Target: AMP-binding enzyme from Bacillus

Target sequence: RTGDLVKWTENGELIYLGRKDHQVSIRGFRIELSEIEAQLLALNEVKEAVVTTVKDASDQDALVAYVITDAETAALKESLKRILPEYMVPSWIIKLDQLPMTANGKVDLKALPAPD

Starting minibinder: SLRLRVISARSSEEEYSTLLSVKAEDEEGNLYSIYAFSSEITNIYMLIIKSPEGNKVIKLESEEQFEKLKEAYERIVKGESAEEFLALVEALQ

Predicted starting complex, target first:
Amino acid sequence: RTGDLVKWTENGELIYLGRKDHQVSIRGFRIELSEIEAQLLALNEVKEAVVTTVKDASDQDALVAYVITDAETAALKESLKRILPEYMVPSWIIKLDQLPMTANGKVDLKALPAPD
Amino acid sequence: SLRLRVISARSSEEEYSTLLSVKAEDEEGNLYSIYAFSSEITNIYMLIIKSPEGNKVIKLESEEQFEKLKEAYERIVKGESAEEFLALVEALQ
């Protein structure tokens, strides 16, 4: 079963914006990105959360979270460590004022800033 | 009951987890973000509601409660009514 993205237009039509299989492997562990997103969203301080991967300095996939929050990112990372296995804790948590969106209402992953 | 209009719906279904995301507006244009999550990895079933009045995290009592939310969510995706989904969300609060 695949993930679905949908959006209502101003004309009241529903647009399907589906997201298919987004499975990643980090150091041999299969990671479901929605686990991390859900735990971030469950924190009172987090308004929005998107998790994806980037290549680190060693050209290995690493987890990055983009959040809309007033909290300190170090505190968010500590909260995740209490709930998630270590390999699911993002290497970077980056605060944004807003999520970049495509014209279709999807998060524009290519517009997300790179971690340092 | 809340008088909300769904403005978008998104889901991510992975091998062991599902995240449903619904955004809705009230009659004044205030945004409500509703997330329903299930995981076989962490054995968590929860409903997350983010609203102008604050945030609520509600632990669902069973996988059956999540599956009812998912079935109602799928009606939204098919272009049917959102009323069942929103009523379930209200009842779980």
């Amino acid at each position: 079963r695949t993930g679905d993205l949908v959006k209502w237009t101003e004309n009241g039509e529903l647009i399907y914006l589906g997201r298919k299989d987004h499975q990643v492997s980090i150091r041999g562990f299969r990671i479901e990105l929605s686990e991390i997103e859900a735990q971030l969203l469950a924190l009172n301080e987090v308004k929005e959360a998107v998790v994806t991967t980037v290549k680190d300095a060693s050209d290995q996939d690493a987890l990055v979270a983009y959040v809309i929050t007033d909290a300190e990112t170090a505190a968010l990372k500590e909260s995740l460590k209490r709930i998630l296995p270590e390999y699911m804790v993002p290497s970077w948590i980056i605060k944004l004022d807003q999520l970049p969106m495509t014209a279709n209402g999807k998060v524009d992953l290519k517009a997300l800033p790179a971690p340092d | 009951s809340l008088r909300l209009r769904v403005i978008s719906a998104r889901s991510s279904e992975e091998e062991y987890s599902t995240l449903l995301s619904v955004k809705a507006e009230d009659e004044e244009g205030n945004l409500y973000s509703i997330y329903a999550f299930s995981s076989e990895i962490t054995n968590i079933y929860m409903l997350i509601i983010k609203s102008p009045e604050g945030n609520k995290v509600i632990k669902l009592e069973s996988e059956e409660q999540f599956e009812k939310l998912k079935e109602a969510y799928e009606r939204i995706v098919k272009g049917e009514s959102a009323e069942e989904f929103l009523a379930l969300v209200e009842a779980l609060q």

All structures and effects described here are predictions from a structural model, unverified by measurement.

## Mutant 1

In p.Arg10Gln + p.Ser11Leu, both replacements sit on the binder's first strand, where Arg10 grazes target Arg19 and Ser11 grazes target Gly3 and Asp4. The pair is predicted to render the binder more potent at binding the target, and is carried forward.

Gln10 rests against target Leu5 and Tyr16 and hydrogen-bonds to the Gly105 backbone, while Leu11 brushes target Tyr16, Gly18 and Arg19. This added contact may outweigh a hydrogen bond lost between the binder's Val77 backbone and target Tyr16.

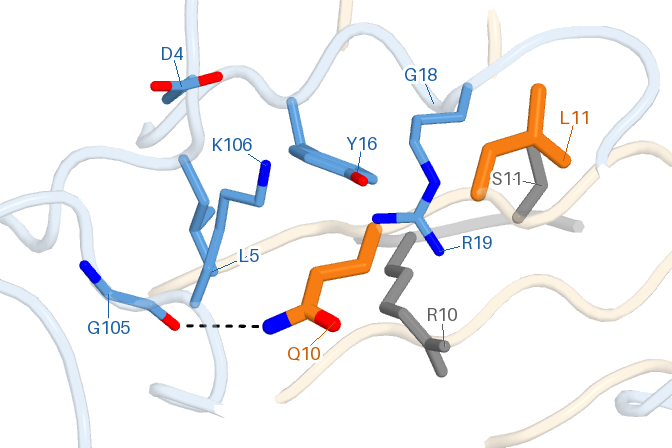
The p.Arg10Gln + p.Ser11Leu site, with old side chains gray, new ones orange, and target residues including Leu5, Tyr16 and Gly105 blue. The close-ups each come from a single predicted structure, whose polar contacts are dashed; some don't hold up in repeat predictions, and the text doesn't count them.

## Mutant 2

Besides Gln10, p.Gln10Met + p.Glu15Asp + p.Tyr16Val + p.Lys23Arg alters binder loop residues Glu15, bonded to target Gln23, Arg30 and Glu32, and Tyr16, which lies against target Glu32. Binder Lys23 pairs with target Glu48. The predicted effect on binding is unfavorable.

The salt bridges survive, but Met10 drops the hydrogen bond to target Gly105, and Asp15 those to Gln23 and Glu32. The shorter aspartate also holds its charge near target Glu32, which may repel it.

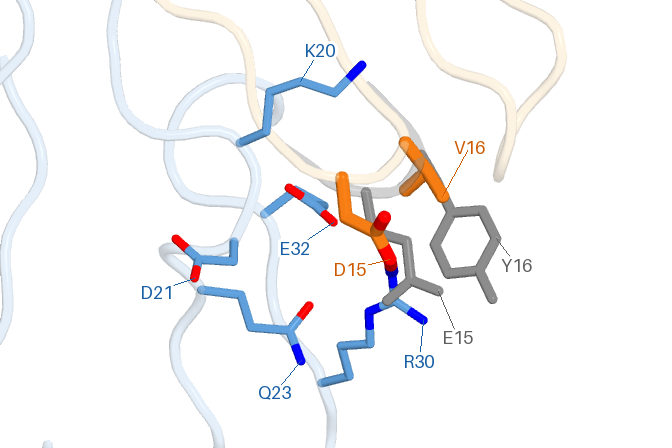
The p.Glu15Asp + p.Tyr16Val replacements beside target Gln23, Arg30 and Glu32.

## Mutant 3

The set p.Ile7Leu + p.Glu25Leu + p.Phe37Gln + p.Ile48Arg spans four binder strands. Phe37 and Ile48 cover a target helix from Ser34 to Ala42, Ile7 skims the area around target Trp8, and Glu25 has no lasting partner. From what the model says, the set likely diminishes binding greatly.

No reliable bound arrangement emerges. Polar side chains plausibly suit the helix's nonpolar patch poorly, though no replacement is tested alone.

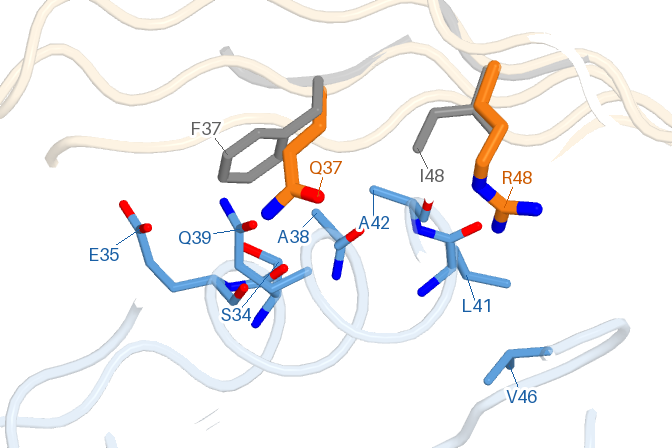
The p.Phe37Gln + p.Ile48Arg replacements, overlaid on the earlier pose, with target Ala38, Leu41 and Ala42.

## Mutant 4

With p.Gln10His + p.Glu13Leu, the first strand changes at Gln10, which meets target Leu5, Tyr16 and Gly105, and Glu13, whose backbone pairs with target Asp21. Engineered into the best design so far, the pair roughly preserves predicted binding, and is not kept.

His10 only grazes target Gly105, while Leu13 leans on target Lys20. Either the glutamine's contacts are dispensable or the leucine compensates.

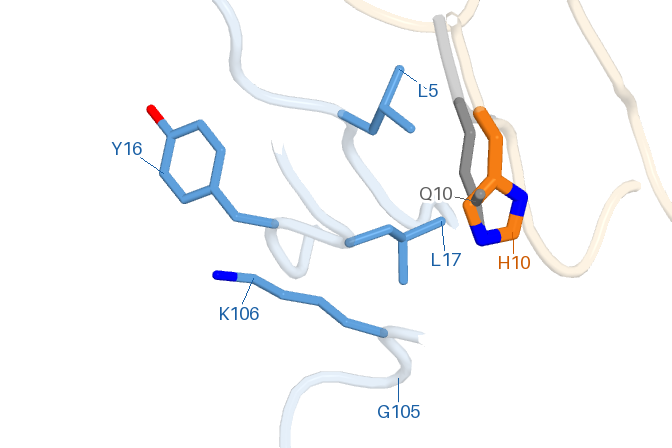
The p.Gln10His replacement near target Leu5, Tyr16 and Gly105.

## Mutant 5

Here p.Glu15Gln + p.Tyr35Leu + p.Phe37Met + p.Lys50Val replaces the salt-bridge partner of target Arg30 and three strand residues facing the target helix. Binder Tyr35 also hydrogen-bonds to target Glu48, and Lys50 to the target backbone at Leu41, Leu43 and Val46. The set is predicted to render the binder far less potent.

The model cannot place this mutant with confidence. One possible cause is that valine cannot donate hydrogen bonds to backbone carbonyls as the lysine side chain does.

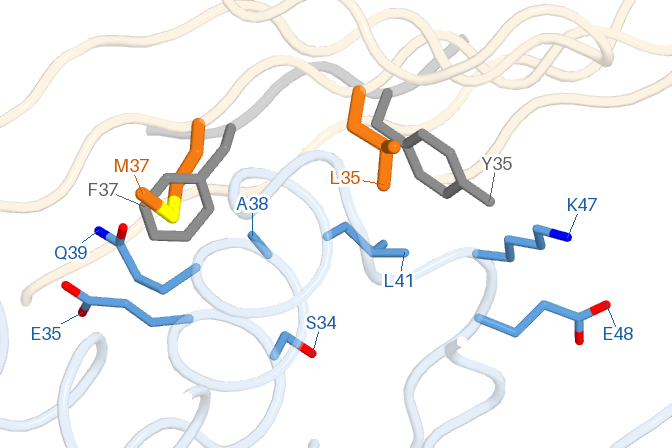
The p.Tyr35Leu + p.Phe37Met replacements with target Ala38, Leu41 and Glu48.

## Mutant 6

In p.Arg5Ala + p.Tyr16Ile, the outgoing Arg5 skims target Thr9 and Glu10, while binder Tyr16 meets target Glu32 through packing and a backbone hydrogen bond. The computed effect on binding is strongly unfavorable.

Ile16 still touches target Glu32, but the binder shifts, and its backbone at positions 15 to 17 stops bonding to that residue. Losing this grip probably contributes.

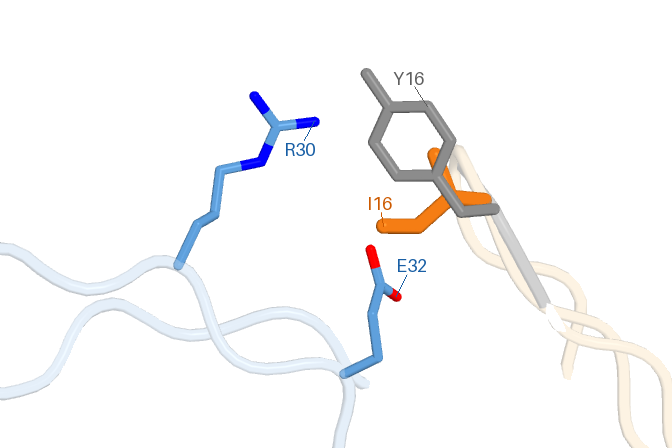
The p.Tyr16Ile replacement beside target Arg30 and Glu32.

## Mutant 7

The pair p.Gln10Thr + p.Leu19Val replaces Gln10, against target Leu5 and Tyr16, and second-strand Leu19, against target Ser34. The model suggests that it likely diminishes binding severely.

There is no trustworthy complex to inspect. Both new side chains are shorter and branch near the backbone, so they may not reach their partners.

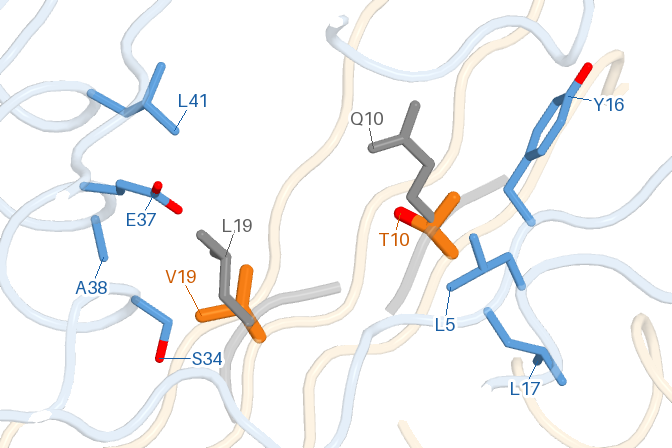
The p.Gln10Thr + p.Leu19Val replacements with target Leu5, Tyr16 and Ser34.

## Mutant 8

The set p.Glu15Pro + p.Tyr16Lys + p.Ser33Lys + p.Ile44Thr changes the loop facing target Gln23, Arg30 and Glu32, plus strand residues Ser33 and Ile44, which just reach target Glu48 and Gln39, respectively. Engineered into the best design so far, it tightens predicted binding, and all four replacements are carried forward.

Pro15 sits against target Gln23, and Lys16 keeps the backbone bond to target Glu32. Lys33 takes over the salt bridge to target Glu48 from binder Lys23, and Thr44 hydrogen-bonds to target Gln39. A stiffer, less acidic loop and better-matched polar partners may each help, but their shares cannot be separated.

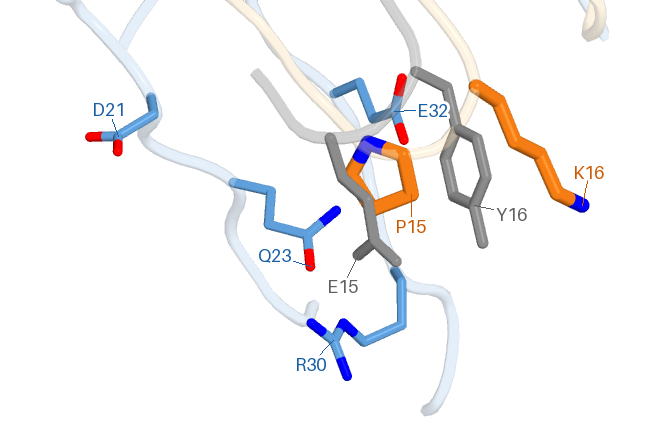
The p.Glu15Pro + p.Tyr16Lys replacements beside target Gln23, Arg30 and Glu32.

## Mutant 9

In p.Arg3Trp + p.Ala9Gly + p.Leu11Phe + p.Val77Trp, the outgoing Ala9 pairs backbone to backbone with target Ile15 and Leu17, as Leu11 does with Gly18 and Lys20. Helical Val77 touches target Tyr16, and Arg3 has no regular partner. The set is expected to render the binder much less potent.

The binder moves, and although Trp77 finds target Leu17, positions 9 and 11 disengage. A flexible glycine and bulkier rings may together upset the strand pairing.

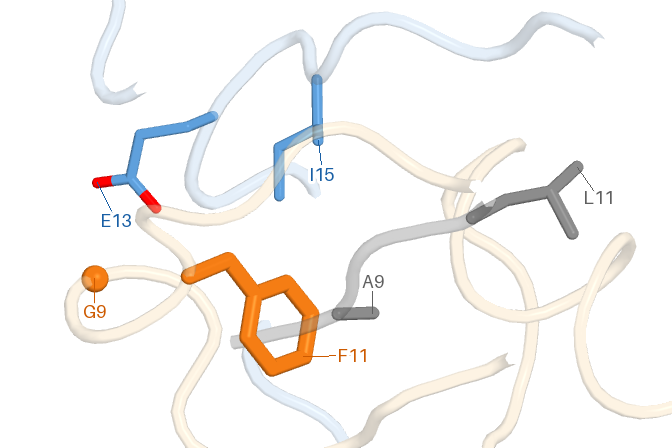
The p.Ala9Gly + p.Leu11Phe replacements near target Glu13 and Ile15, with the old binder overlaid on the new pose.

## Mutant 10

The pair p.Leu19Gln + p.Ser39Leu alters two strand residues: Leu19 covers target Ser34 and Ala38, and Ser39 hydrogen-bonds to target Glu35. For binding to the target, the prediction is highly unfavorable.

In a shifted pose, Gln19 hardly reaches the helix, while Leu39 lies against target Ser34, Glu35 and Ala38 without the hydrogen bond. Reversing polarity at both sites probably mismatches this surface.

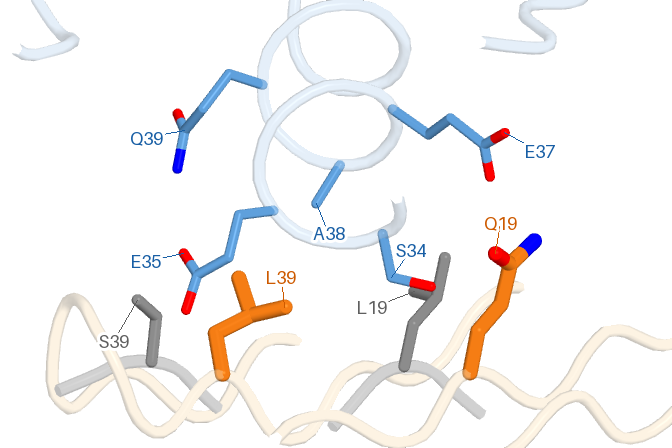
The p.Leu19Gln + p.Ser39Leu replacements with target Ser34, Glu35 and Ala38.

## Mutant 11

The set p.Ala9Arg + p.Glu14Lys + p.Lys16Ala + p.Lys50Trp replaces strand-pairing Ala9, Glu14 against target His22 and Glu32, Lys16 bonded to that same glutamate, and Lys50 bonded to target Leu41 and Val46. From what the model says, it likely diminishes binding sharply.

No dependable pose results. Any benefit from reversing the charge near target Glu32 may be swamped by crowding at position 9 or the loss of Lys50's bonds.

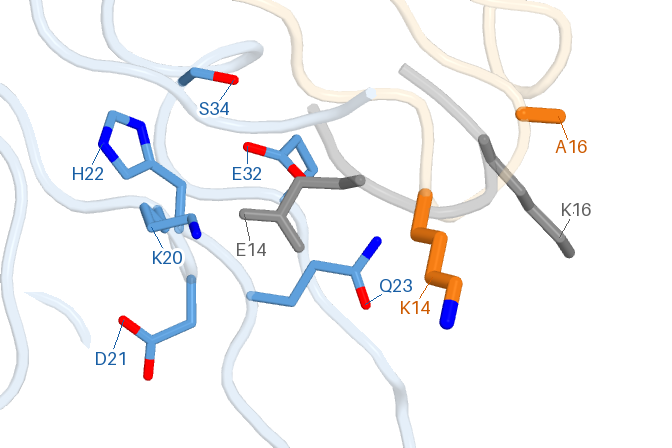
The p.Glu14Lys + p.Lys16Ala replacements near target His22 and Glu32.

## Mutant 12

In p.Leu11Phe + p.Glu13Ser + p.Ser81Asp + p.Ala82Gly, the outgoing Leu11 pairs with target Gly18 and Lys20, and Glu13 forms a salt bridge with target Arg19. Binder Ser81 and Ala82 make no persistent contact. Built into the best design so far, the set loosens predicted binding.

Phe11 lies over target Tyr16, Gly18 and Arg19, and the backbone pairing moves to target Arg19 and Asp21. That altered pairing or the missing salt bridge may be responsible.

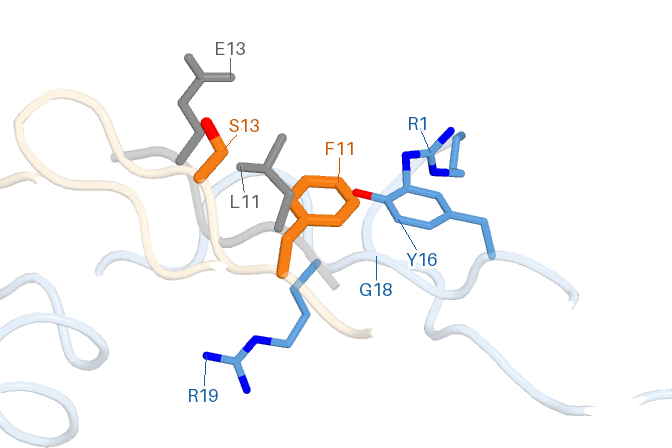
The p.Leu11Phe + p.Glu13Ser replacements with target Tyr16, Gly18 and Arg19.

## Mutant 13

The pair p.Leu4Val + p.Glu27Tyr changes binder loop residues that lack stable target contacts. It is predicted to render the binder neither more nor less potent, and is not kept.

Val4 merely brushes target Trp8 and Tyr27 stays unengaged, consistent with peripheral positions.

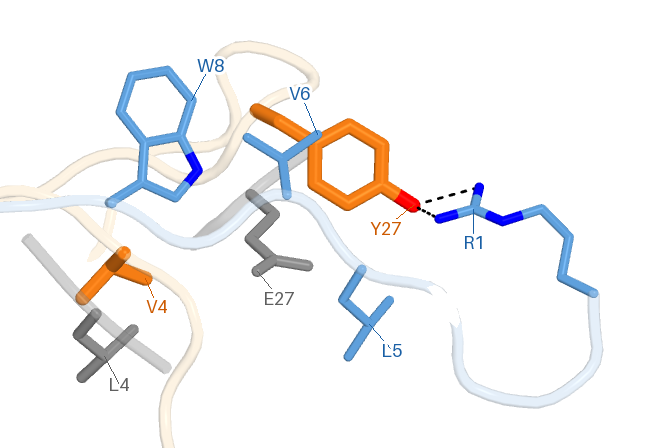
The p.Leu4Val + p.Glu27Tyr replacements with target Leu5, Val6 and Trp8.

## Mutant 14

In p.Val6Ser + p.Glu27Phe, the binder's first-strand Val6 lightly touches the target's own Val6, and Glu27 has no partner. The modelled effect on binding is unfavorable.

Neither new residue engages the target, yet the binder shifts, losing Thr44's bond to target Gln39 while regaining bonds to target Ser34 and Glu48. These contacts do not clearly explain the decline.

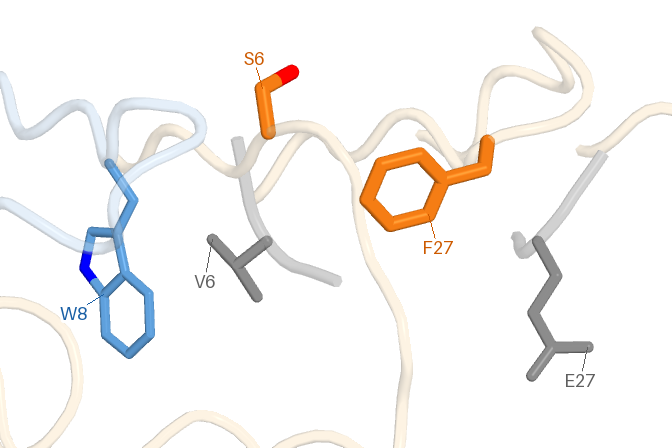
The p.Val6Ser + p.Glu27Phe replacements and target Trp8, with the old binder overlaid on the new pose.

## Mutant 15

The pair p.Leu19Tyr + p.Tyr73Asn replaces Leu19, against target Ser34 and Ala38, and helical Tyr73, which skims target Tyr16. According to the model, it likely diminishes binding greatly.

Tyr19 retains only target Ser34, Asn73 makes no lasting contact, and binder Ile41 leaves target Glu32. The ring may fit poorly at position 19, or losing Tyr73 may unsettle the binder's fold.

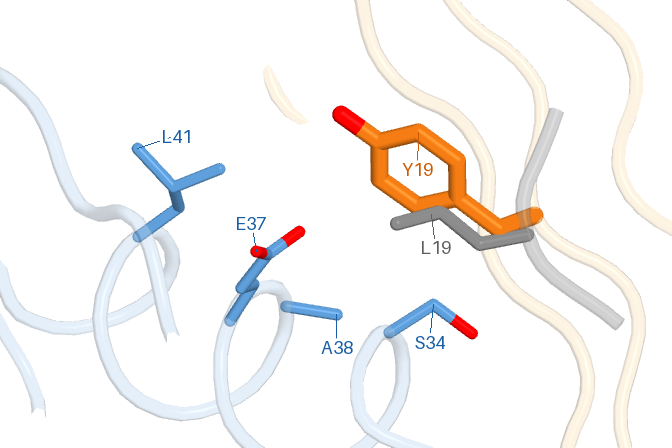
The p.Leu19Tyr replacement beside target Ser34, Glu37 and Ala38.

## Mutant 16

The set p.Leu11Pro + p.Glu13Lys + p.Lys16Tyr + p.Ser39Asn replaces strand-pairing Leu11 and the respective partners of target Arg19, Glu32 and Glu35. Engineered into the best design so far, it is predicted to loosen binding.

Tyr16 and Asn39 maintain the hydrogen bonds, but the binder shifts, with Pro11 and Lys13 settling against target Tyr16. The first strand is the likely cause: proline lacks a backbone NH for pairing, and lysine cannot form a salt bridge with arginine.

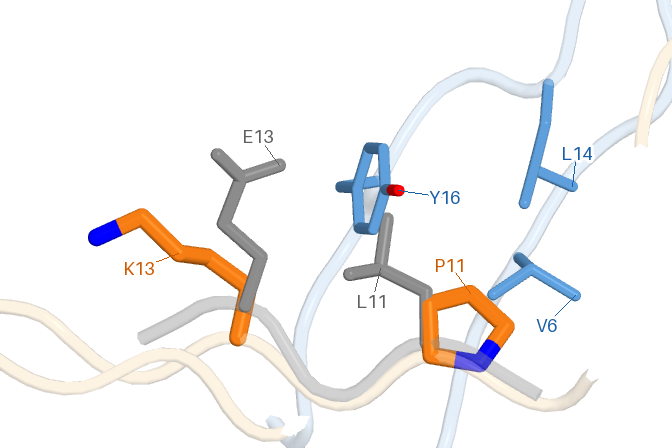
The p.Leu11Pro + p.Glu13Lys replacements near target Leu14 and Tyr16, with the old binder overlaid on the new pose.

## Mutant 17

In p.Leu4Gln + p.Ile41Leu + p.Met46Gln + p.Asn55Met, the outgoing loop residue Ile41 nestles among target Glu32, Glu35, Pro85 and Met88. Binder Met46 covers target Ala38 and Ala42, Asn55 bonds to the target's Asn44 backbone, and Leu4 is unengaged. The set is predicted to render the binder far less potent.

The model finds no convincing placement. Altered shape at position 41, added polarity at 46 and a lost hydrogen bond at 55 could all contribute.

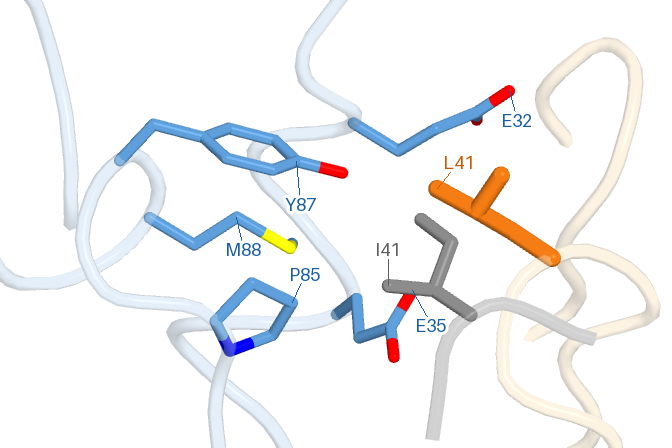
The p.Ile41Leu replacement with target Glu32, Glu35, Pro85 and Met88.

## The resulting design

The best design overall is mutant 8, carrying p.Arg10Gln + p.Ser11Leu + p.Glu15Pro + p.Tyr16Lys + p.Ser33Lys + p.Ile44Thr. Its interface is confidently modelled, and its predicted binding is far better than the starting design's.

Final sequence: SLRLRVISAQLSEEPKSTLLSVKAEDEEGNLYKIYAFSSEITNTYMLIIKSPEGNKVIKLESEEQFEKLKEAYERIVKGESAEEFLALVEALQ

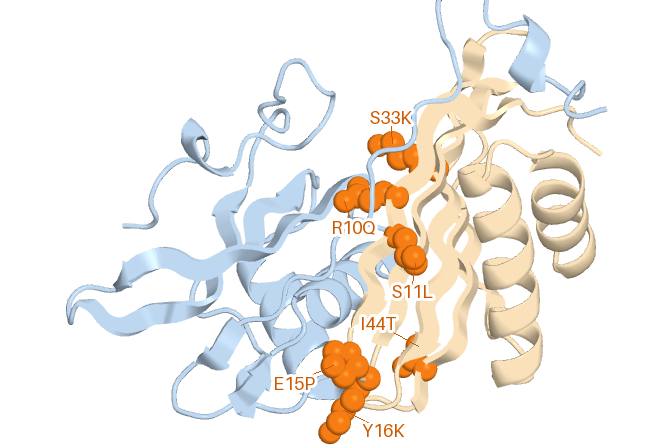
The final complex, with the target pale blue, the binder pale orange and side chains differing from the start as orange spheres.

The predictions favor a nonpolar binder face of Leu19, Tyr35, Phe37, Met46 and Ile48 over target Ala38, Leu41 and Ala42, with Ile41 reaching target Pro85 and Met88. Around it they favor small hydroxyl side chains at 39 and 44 for target Glu35 and Gln39, Lys33 for target Glu48, and donors such as Lys50 and Asn55 for the target backbone.

Along the first strand, they favor Ala9 and Leu11 pairing with the target backbone and an acidic residue at 13 for target Arg19. The following Pro15, Lys16 and Ser17 hold the binder's backbone against target Glu32.

Because replacements come in groups, these preferences are inferences. On that basis, the predictions discourage polar residues on the nonpolar face, glycine, proline or bulkier residues at 9 and 11, removal of Lys50, and changes that pull the loop's backbone away from target Glu32.